# A minibinder against a CENP-V/GFA domain-containing protein

A helical tryptophan is the landmark of this site on the target, a CENP-V/GFA domain-containing protein. The site also includes a largely hydrophobic patch of strand residues and a loop carrying an arginine. The binder is an 82-residue minibinder that meets these surfaces mainly through two helices.

Target sequence: MSEQENGPASGAVWHKGGCHCGAVRFEVRAPARPDVVRCNCSMCRMVGFLHLFVEKQDFRLTSGEAALSEYRFNTGTARHLFCRICGVKSFYVPRSHPNGYSVNANCLDPDALQGWALSDFDGANWEANIEALRAADADPSDMGQSDKGQSDTDQPGAA

Starting binder sequence: QNPNIVTVYRDEDGNLVIDNVQLMSDLERRALLAFLAKQGLDPSRSEAEERRDGDRISYRFRVPEARLNRLMTQLRIGLDHQ

In silico complex, binder last:
């Protein structure tokens, strides 16, 4: 009971999609007008990724497994997948939803799409906060010094 | 479902759930809480709930239906890129 299964309604359709060169192909079951999220974090911005999360049963890789290259960064747990021939990141394997995929809606063939409902996510702010917290944790003595501007009495007179 | 990973999902009552938060590093947990606070979701408020089942810890929030899928997706993206 760890996950609520609110699968696609009866209006869901199978979309086709893949990379640019055609080496990677897949099918995705989702509404004709899906909800997608645009993230402005470094990876998503550089790639142009529009997130369409689907459950495992709503995704089928139809060809090109051998053409996929994998990239991991930071914690290294999400599997970012690219076509090694044309470089397009058309989907990846989520860390926090391993029974699903995130599909780049820009990589769906347009014939079944009736547009999408786009929302923005400020992932760059999340990314910056993580970096600030990481820097503080790496040098805790520095924080102690900045808080103790009055503590010069304890400083050794190393002069 | 999987006790070895942090997951984000909707439960059967329509709550937003972040499960297995005991697996998060302190850094990740603080970043998550900062994001939730910006969304008006604070674990110390009455609409949020920290639950414990043995070593397993989860956060559960009642959120408006109109926002639930977007918040769930945003949380998953944020966790995927850390």
């Amino acid at each position: 009971m760890s996950e609520q299964e609110n699968g696609p309604a009866s209006g869901a359709v199978w979309h086709k999609g893949g990379c640019h060169c055609g080496a990677v192909r897949f099918e995705v079951r989702a509404p004709a007008r899906p909800d997608v999220v645009r993230c402005n974090c470094s990876m998503c911005r550089m790639v142009g990724f529009l997130h369409l999360f689907v459950e495992k049963q709503d995704f089928r890789l139809t060809s090109g497994e051998a053409a996929l290259s994998e990239y991991r960064f930071n914690t290294g747990t999400a599997r970012h997948l690219f076509c090694r021939i044309c470089g397009v990141k058309s989907f990846y394997v989520p860390r926090s939803h391993p029974n699903g995929y995130s599909v780049n809606a820009n990589c769906l063939d347009p014939d079944a799409l009736q547009g999408w409902a786009l929302s923005d996510f400020d992932g760059a702010n999340w990314e910056a906060n993580i970096e600030a917290l990481r820097a503080a944790d790496a040098d805790p003595s520095d924080m102690g010094q900045s808080d103790k501007g009055q503590s010069d009495t304890d400083q050794p007179g190393a002069a | 479902q999987n006790p070895n990973i942090v997951t984000v999902y909707r439960d059967e009552d329509g709550n937003l759930v972040i499960d297995n938060v005991q697996l998060m590093s302190d850094l990740e947990r603080r970043a998550l809480l900062a994001f939730l606070a910006k969304q008006g979701l604070d674990p110390s408020r009455s609409e949020a709930e920290e639950r414990r089942d043995g070593d397993r810890i989860s956060y559960r929030f009642r959120v408006p239906e109109a926002r639930l899928n977007r918040l769930m997706t945003q949380l998953r993206i944020g966790l995927d890129h850390q």

All structures and binding outcomes here come from computation, and none has been measured. Each round makes one mutation in the running best, initially the starting design, and compares the variant with it. Mutations are always in the binder.

## The binder's C-terminus and the target loops

Round 1 is H81→N, at the end of binder helix 2. The histidine lies against target C41, M43, C44, F73 and H80, and its backbone hydrogen-bonds to target N74. The mutation makes no real difference to predicted complex formation, and the running best stays.

The asparagine keeps the backbone bond and the contacts with target C41 and F73, while binder R70 gains contact with target S119. The wider reach of the histidine ring seems dispensable.

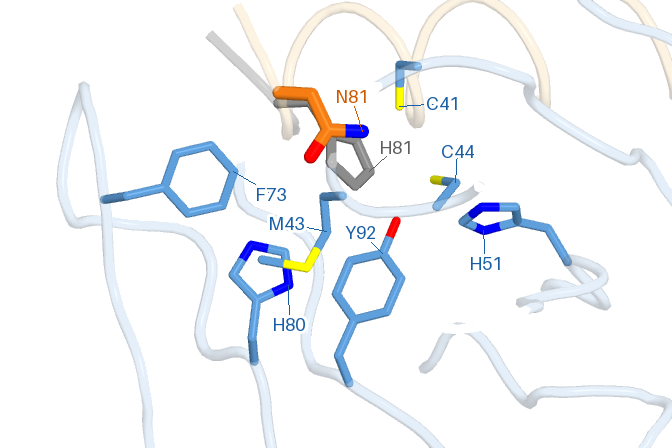
H81→N with target C41, M43, C44, F73 and H80, showing the old side chain in gray, the new one in orange and target residues in blue. Dashes in these pictures mark polar contacts in a single prediction; the discussion ignores those that don't recur across predictions.

Round 2 is Q82→D. The terminal glutamine hydrogen-bonds through its backbone to target T75 and rests against target I130. Predicted target engagement is comparable to the running best, and the mutation is not kept.

The aspartate trades those contacts for a salt bridge to target R95. The backbone of binder G78 gains a hydrogen bond to target W126, while binder H81 loses target M43, C44 and F73. The gains and losses plausibly cancel.

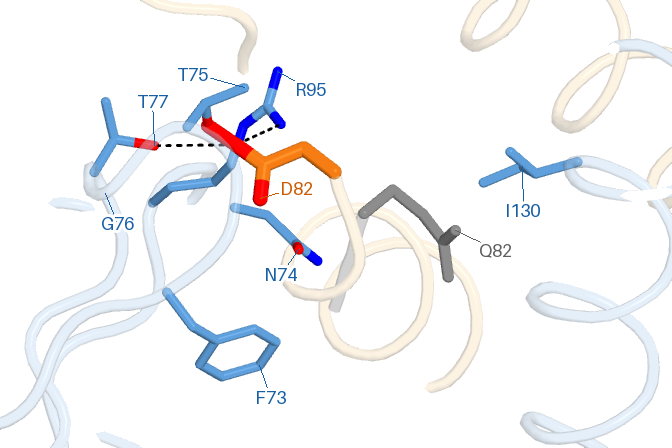
Q82→D with target N74, T75, R95 and I130.

Round 3 is L79→E. The leucine touches target S96, and its backbone hydrogen-bonds to target R95. With this mutation, the target is expected to be held more weakly, so leucine stays.

The glutamate keeps both contacts and adds a salt bridge to target R95, while binder H81 loses target F73 and H80. Binder E28 already pairs with that arginine, so another acid may add too little to repay the loss of a hydrophobic side chain.

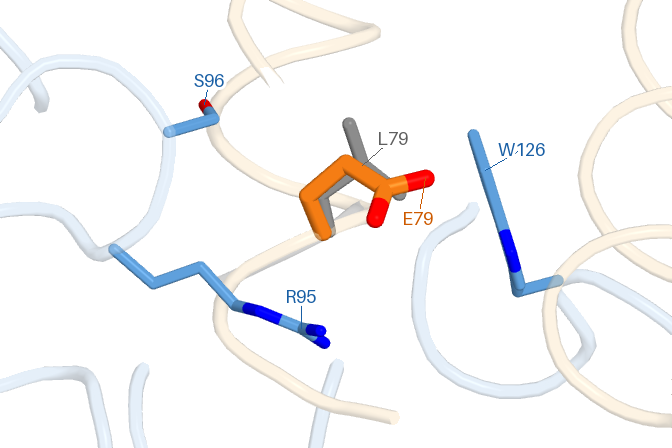
L79→E with target R95, S96 and W126, the old binder overlaid on the new pose.

## Binder strand 1

Round 4 is D11→I, at an aspartate with no stable target contact. Against the target, the variant is predicted to perform far worse than the running best and is dropped.

The isoleucine makes no stable contact either. Elsewhere, binder I5 loses target P98, binder R76 loses its hydrogen bond to target H97, and binder H81 loses target C44. These distant changes suggest an indirect effect through the binder's own structure.

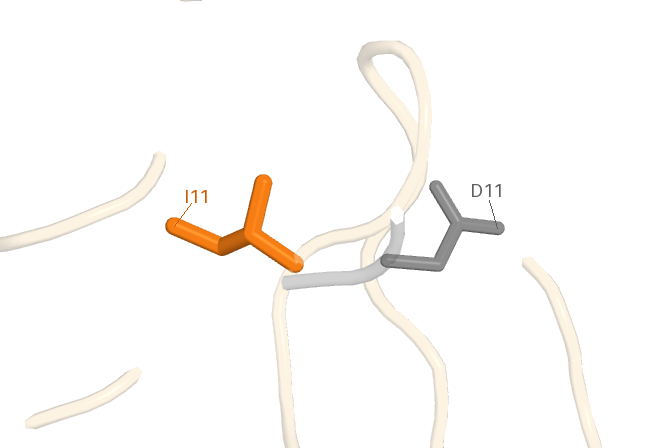
D11→I, the old binder overlaid on the new pose, with no target residue near enough to draw.

Round 5 is D11→L, replacing the same non-contacting aspartate. Carrying this mutation, the modelled complex appears far less stable than the running best, and aspartate stays.

The variant cannot be placed reliably on the target. Direct contacts explain neither result at this position, but the binder's fold may depend on a polar or charged residue here.

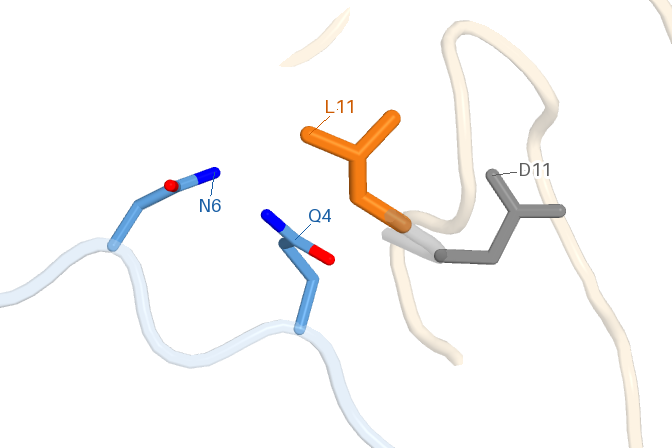
D11→L overlaid on the earlier design's pose, with target Q4 and N6.

## Around target F121 and W126

Round 6 is Q82→E, returning to the glutamine that contacts target T75 and I130. When this mutation goes into the binder, predicted affinity falls, and it is not kept.

The glutamate forms a salt bridge with target R95 and a hydrogen bond with target W126, and the pose shifts. Binder H81 loses target F73 and H80, binder R70 reaches target S119, and binder D26 moves away from the like charge of target D137. Aspartate also gives up the glutamine's contacts, without a predicted penalty, so the cost may lie in accommodating the longer acid.

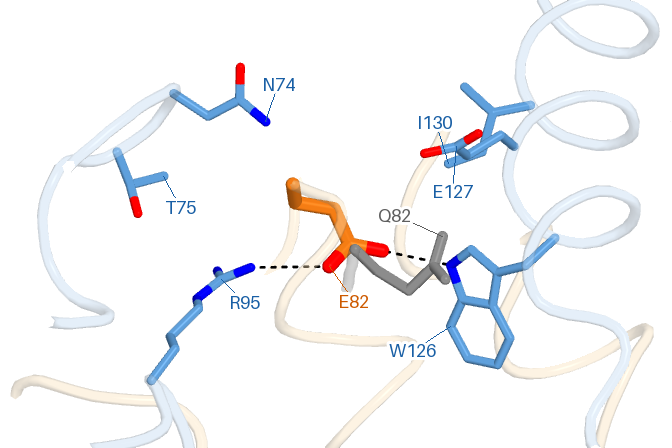
Q82→E with target T75, R95, W126 and I130.

Round 7 is Q74→R, at a helix 2 glutamine that leans on target F121. Predicted complex formation is essentially unchanged, and the running best stands.

The arginine keeps that contact and hydrogen-bonds to target S119 and the backbone of target D120. Meanwhile, binder L75 loses target W126, and binder H81 loses target F73 and H80. The added polar bonds may only offset the lost packing.

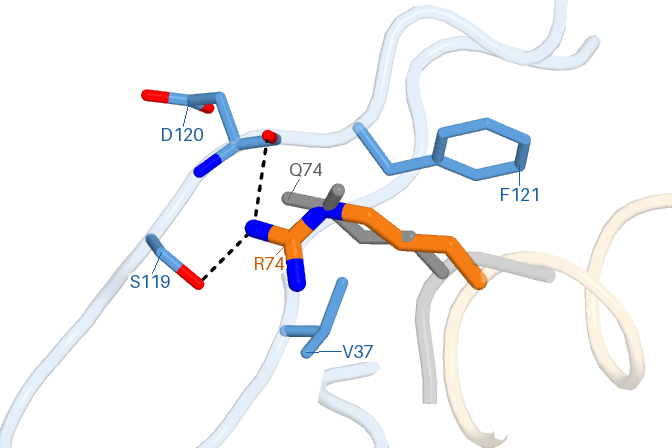
Q74→R with target V37, S119, D120 and F121.

Round 8 is A31→W, at a helix 1 alanine that sits against target I130. Computed target engagement is reduced relative to the running best, so alanine stays.

The tryptophan reaches target W126, N129 and I130, but the binder shifts. Binder R30 loses target L133 and binder F35 loses target W126, although binder D26 also moves clear of target D137. The large ring probably displaces helix 1, gaining its contacts at the expense of its neighbors.

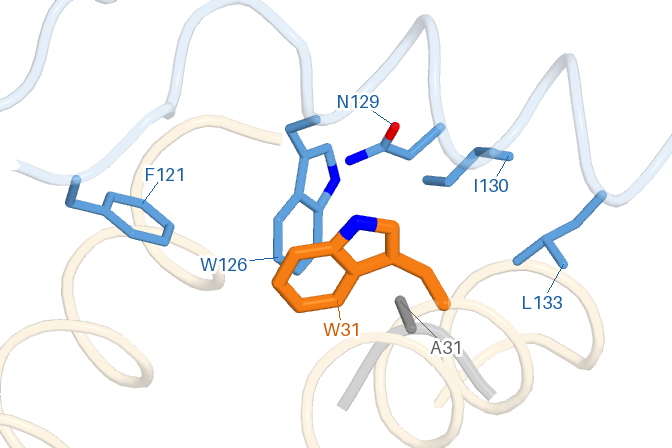
A31→W with target W126, N129, I130 and L133.

## Helix 2 and the floor of the site

Round 9 is I77→H. The isoleucine nestles among target V37, C39, H51, F53 and F121. Should histidine replace it, the target is expected to be held far more weakly, and the mutation is dropped.

No dependable bound arrangement emerges. A flat, polar ring is probably a poor match for this mostly hydrophobic pocket, where its nitrogens could be buried without partners.

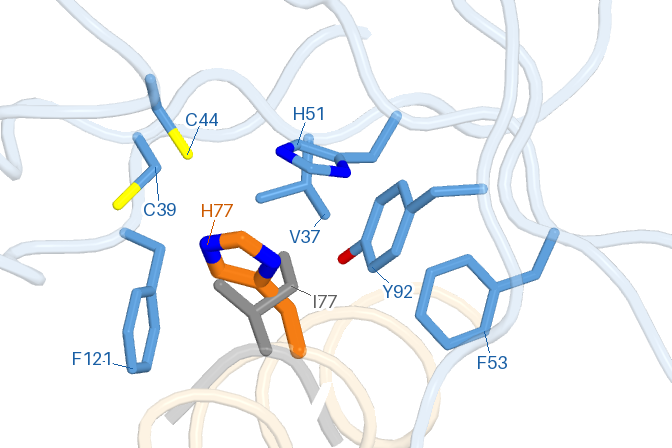
I77→H with target V37, C39, H51, F53 and F121.

Round 10 is G78→M, at a glycine that only grazes target F121 and W126. In the prediction, the variant performs worse against the target than the running best and is not kept.

The methionine makes fuller contact with both aromatic rings, so the contacts alone do not explain the loss. Glycine may let the helix approach closely without crowding.

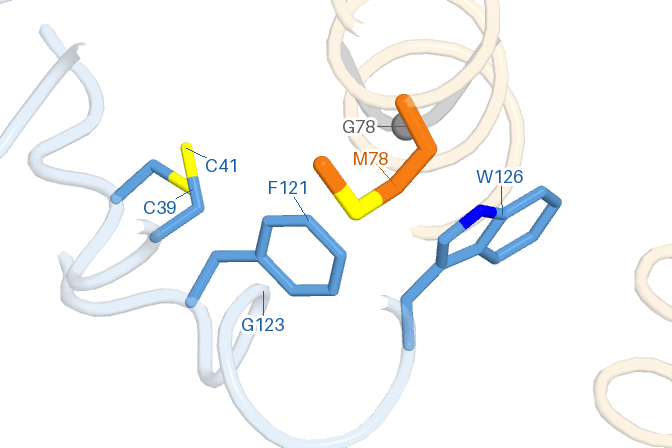
G78→M with target F121, G123 and W126.

Round 11 is G78→E, at the same glycine beside target F121 and W126. With glutamate here, the modelled complex appears much less stable than the running best, so glycine stays.

The binder's placement becomes uncertain. Both substitutions are consistent with limited room, and glutamate probably adds the cost of burying a charge against aromatic rings.

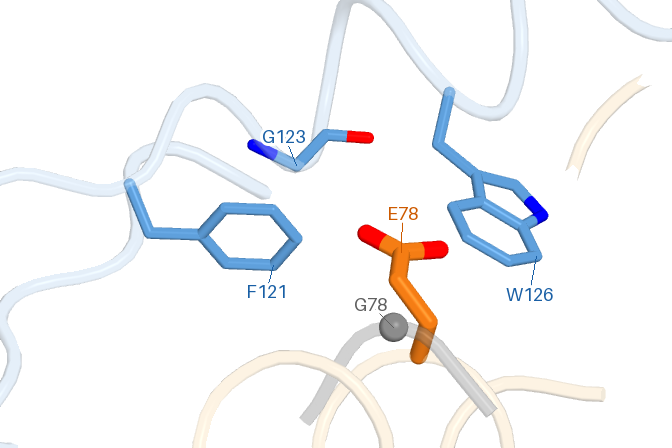
G78→E with target F121, G123 and W126.

Round 12 is D80→V. The aspartate contacts target A78, Y92 and P94, and hydrogen-bonds to target Y92 and the backbone of target R95 and S96. When valine takes its place, predicted affinity falls sharply, and the mutation is dropped.

The prediction gives no trustworthy pose. Valine's side chain cannot form hydrogen bonds, which suggests that the carboxylate's network anchors the binder to this target loop.

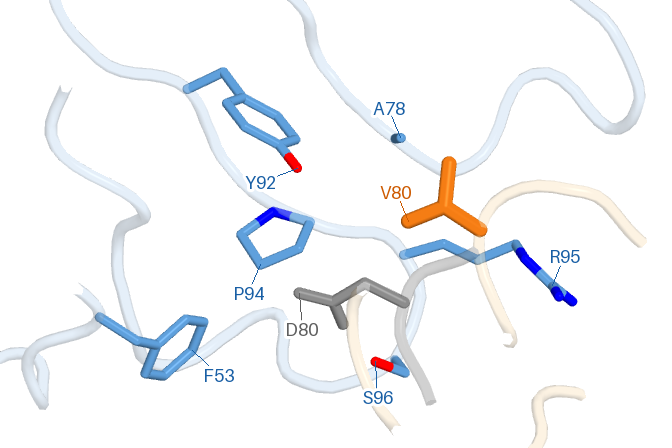
D80→V with target A78, Y92, P94, R95 and S96.

Round 13 is I77→L, again at the isoleucine enclosed by target V37, C39, H51, F53 and F121. The predicted consequence for complex formation is a loss, and isoleucine stays.

The leucine retains target V37, H51 and F121 but misses C39 and F53. Binder D80 loses its packing against target Y92, and binder H81 loses target M43 and C44. Leucine costs less than histidine, so the pocket appears to select for both hydrophobicity and shape.

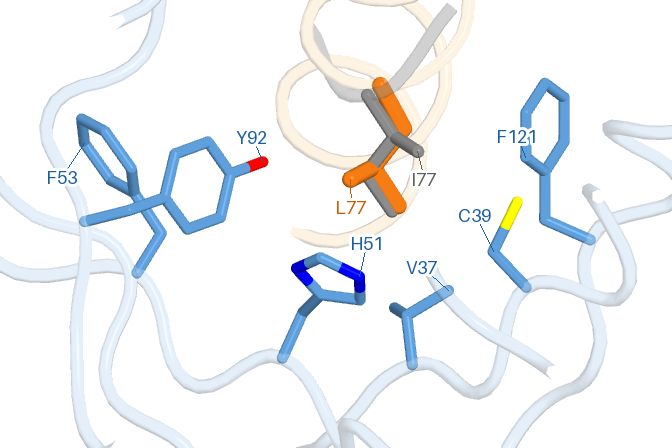
I77→L with target V37, C39, H51, F53, Y92 and F121.

## Helix 1 beside target W126

Round 14 is L32→A, at a leucine that only brushes target W126. Predicted target engagement improves, and this variant becomes the running best.

Although smaller, the alanine makes a firmer contact with the tryptophan. Removing bulk may let helix 1 settle more comfortably against the ring.

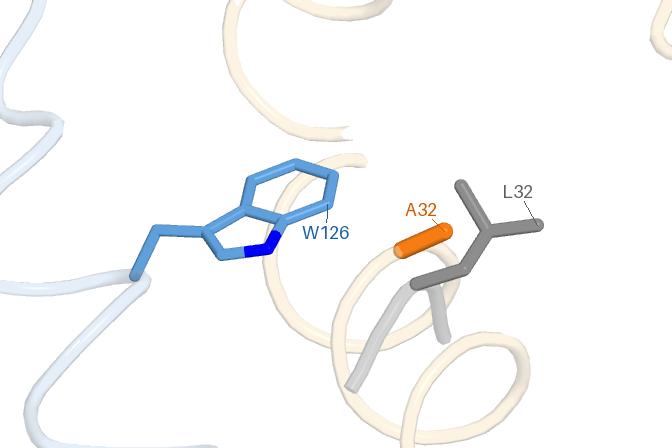
L32→A with target W126.

## Binder loops near target R95

Round 15 is I5→T, made in the design carrying L32→A. The isoleucine lies in the binder's N-terminal loop, against target P98. With threonine there, the target is expected to be held more tightly, and the variant becomes the running best.

The threonine contacts target R95, as binder V6 now does, and binder P3 takes over the contact with target P98. The backbone of binder R76 gains a hydrogen bond to target S96. A smaller, more polar residue may help the N-terminal segment lie along the target loop.

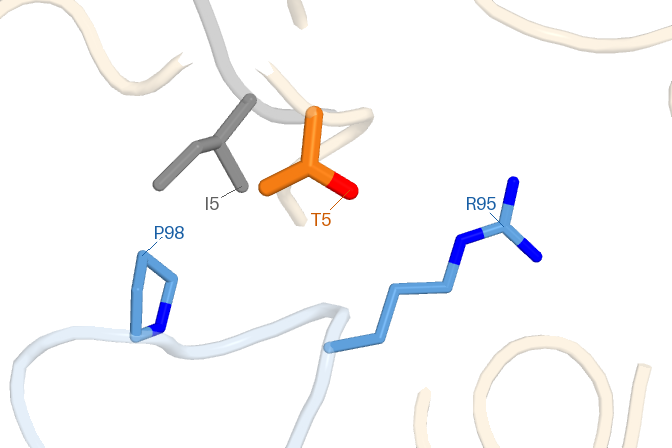
I5→T with target R95 and P98.

Round 16 is V6→I, at the valine now resting on target R95. The variant's computed performance against the target is on par with the running best, and valine stays.

The isoleucine only skims target R95 and S96. The extra carbon seems to add nothing, and the looser contact appears to cost little.

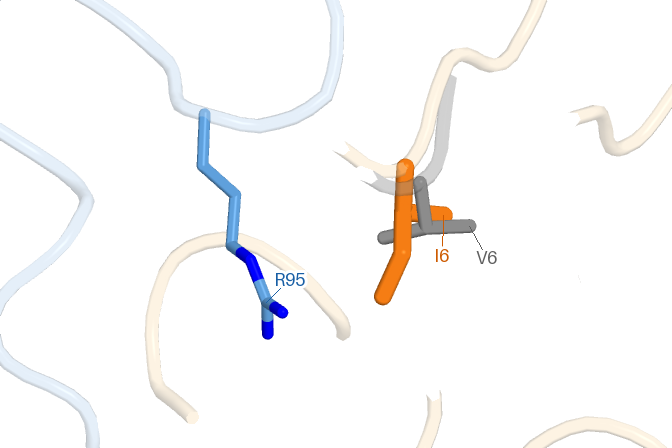
V6→I with target R95.

Round 17 is L23→F, at a loop leucine in marginal contact with target R95. Carrying this mutation, the modelled complex appears about as stable as the running best, which is retained.

The phenylalanine is just as peripheral, probably too far from the target for its ring to matter.

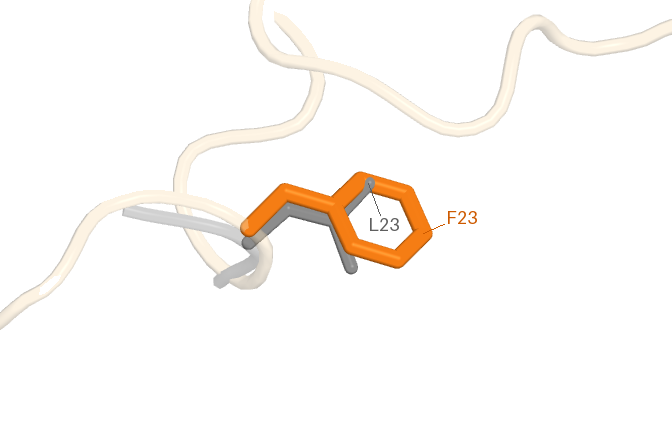
L23→F, with no target residue near enough to draw.

## The whole interface

The overall best design carries I5→T + L32→A. It is predicted to bind far better than the starting design, and its interface is modelled with confidence.

Final binder sequence: QNPNTVTVYRDEDGNLVIDNVQLMSDLERRAALAFLAKQGLDPSRSEAEERRDGDRISYRFRVPEARLNRLMTQLRIGLDHQ

Compared with the start, binder V8 also forms a backbone-to-backbone hydrogen bond with target S96, binder T7 touches target S96 and P98, and binder K38 hydrogen-bonds to target N125. These contacts cannot be assigned to either mutation alone.

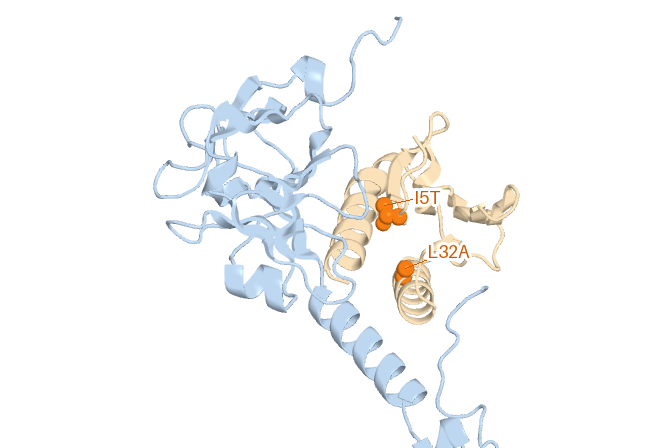
The final complex, with the target in pale blue, the binder in pale orange and the side chains from I5→T + L32→A as orange spheres.

The predictions favor a binder anchored by helix 2. Binder position 77 wants isoleucine for the hydrophobic pocket, and position 78 wants glycine beside target F121 and W126. Leucine is preferred over glutamate at binder position 79, and aspartate at position 80 supplies the hydrogen bonds to target Y92 and the backbone of target R95 and S96.

Around that core, the predictions favor small side chains: alanine at binder positions 31 and 32, facing target I130 and W126, and threonine at binder position 5, beside target R95. Binder positions 6, 23, 74 and 81 tolerate the substitution tried at each, and position 82 tolerates aspartate but not glutamate.

The predictions disfavor added bulk at binder positions 31 and 78, a polar ring in the pocket, and hydrophobic replacements for binder D80 or D11, even though D11 lies outside the interface. Extra salt bridges to target R95 bring no predicted gain.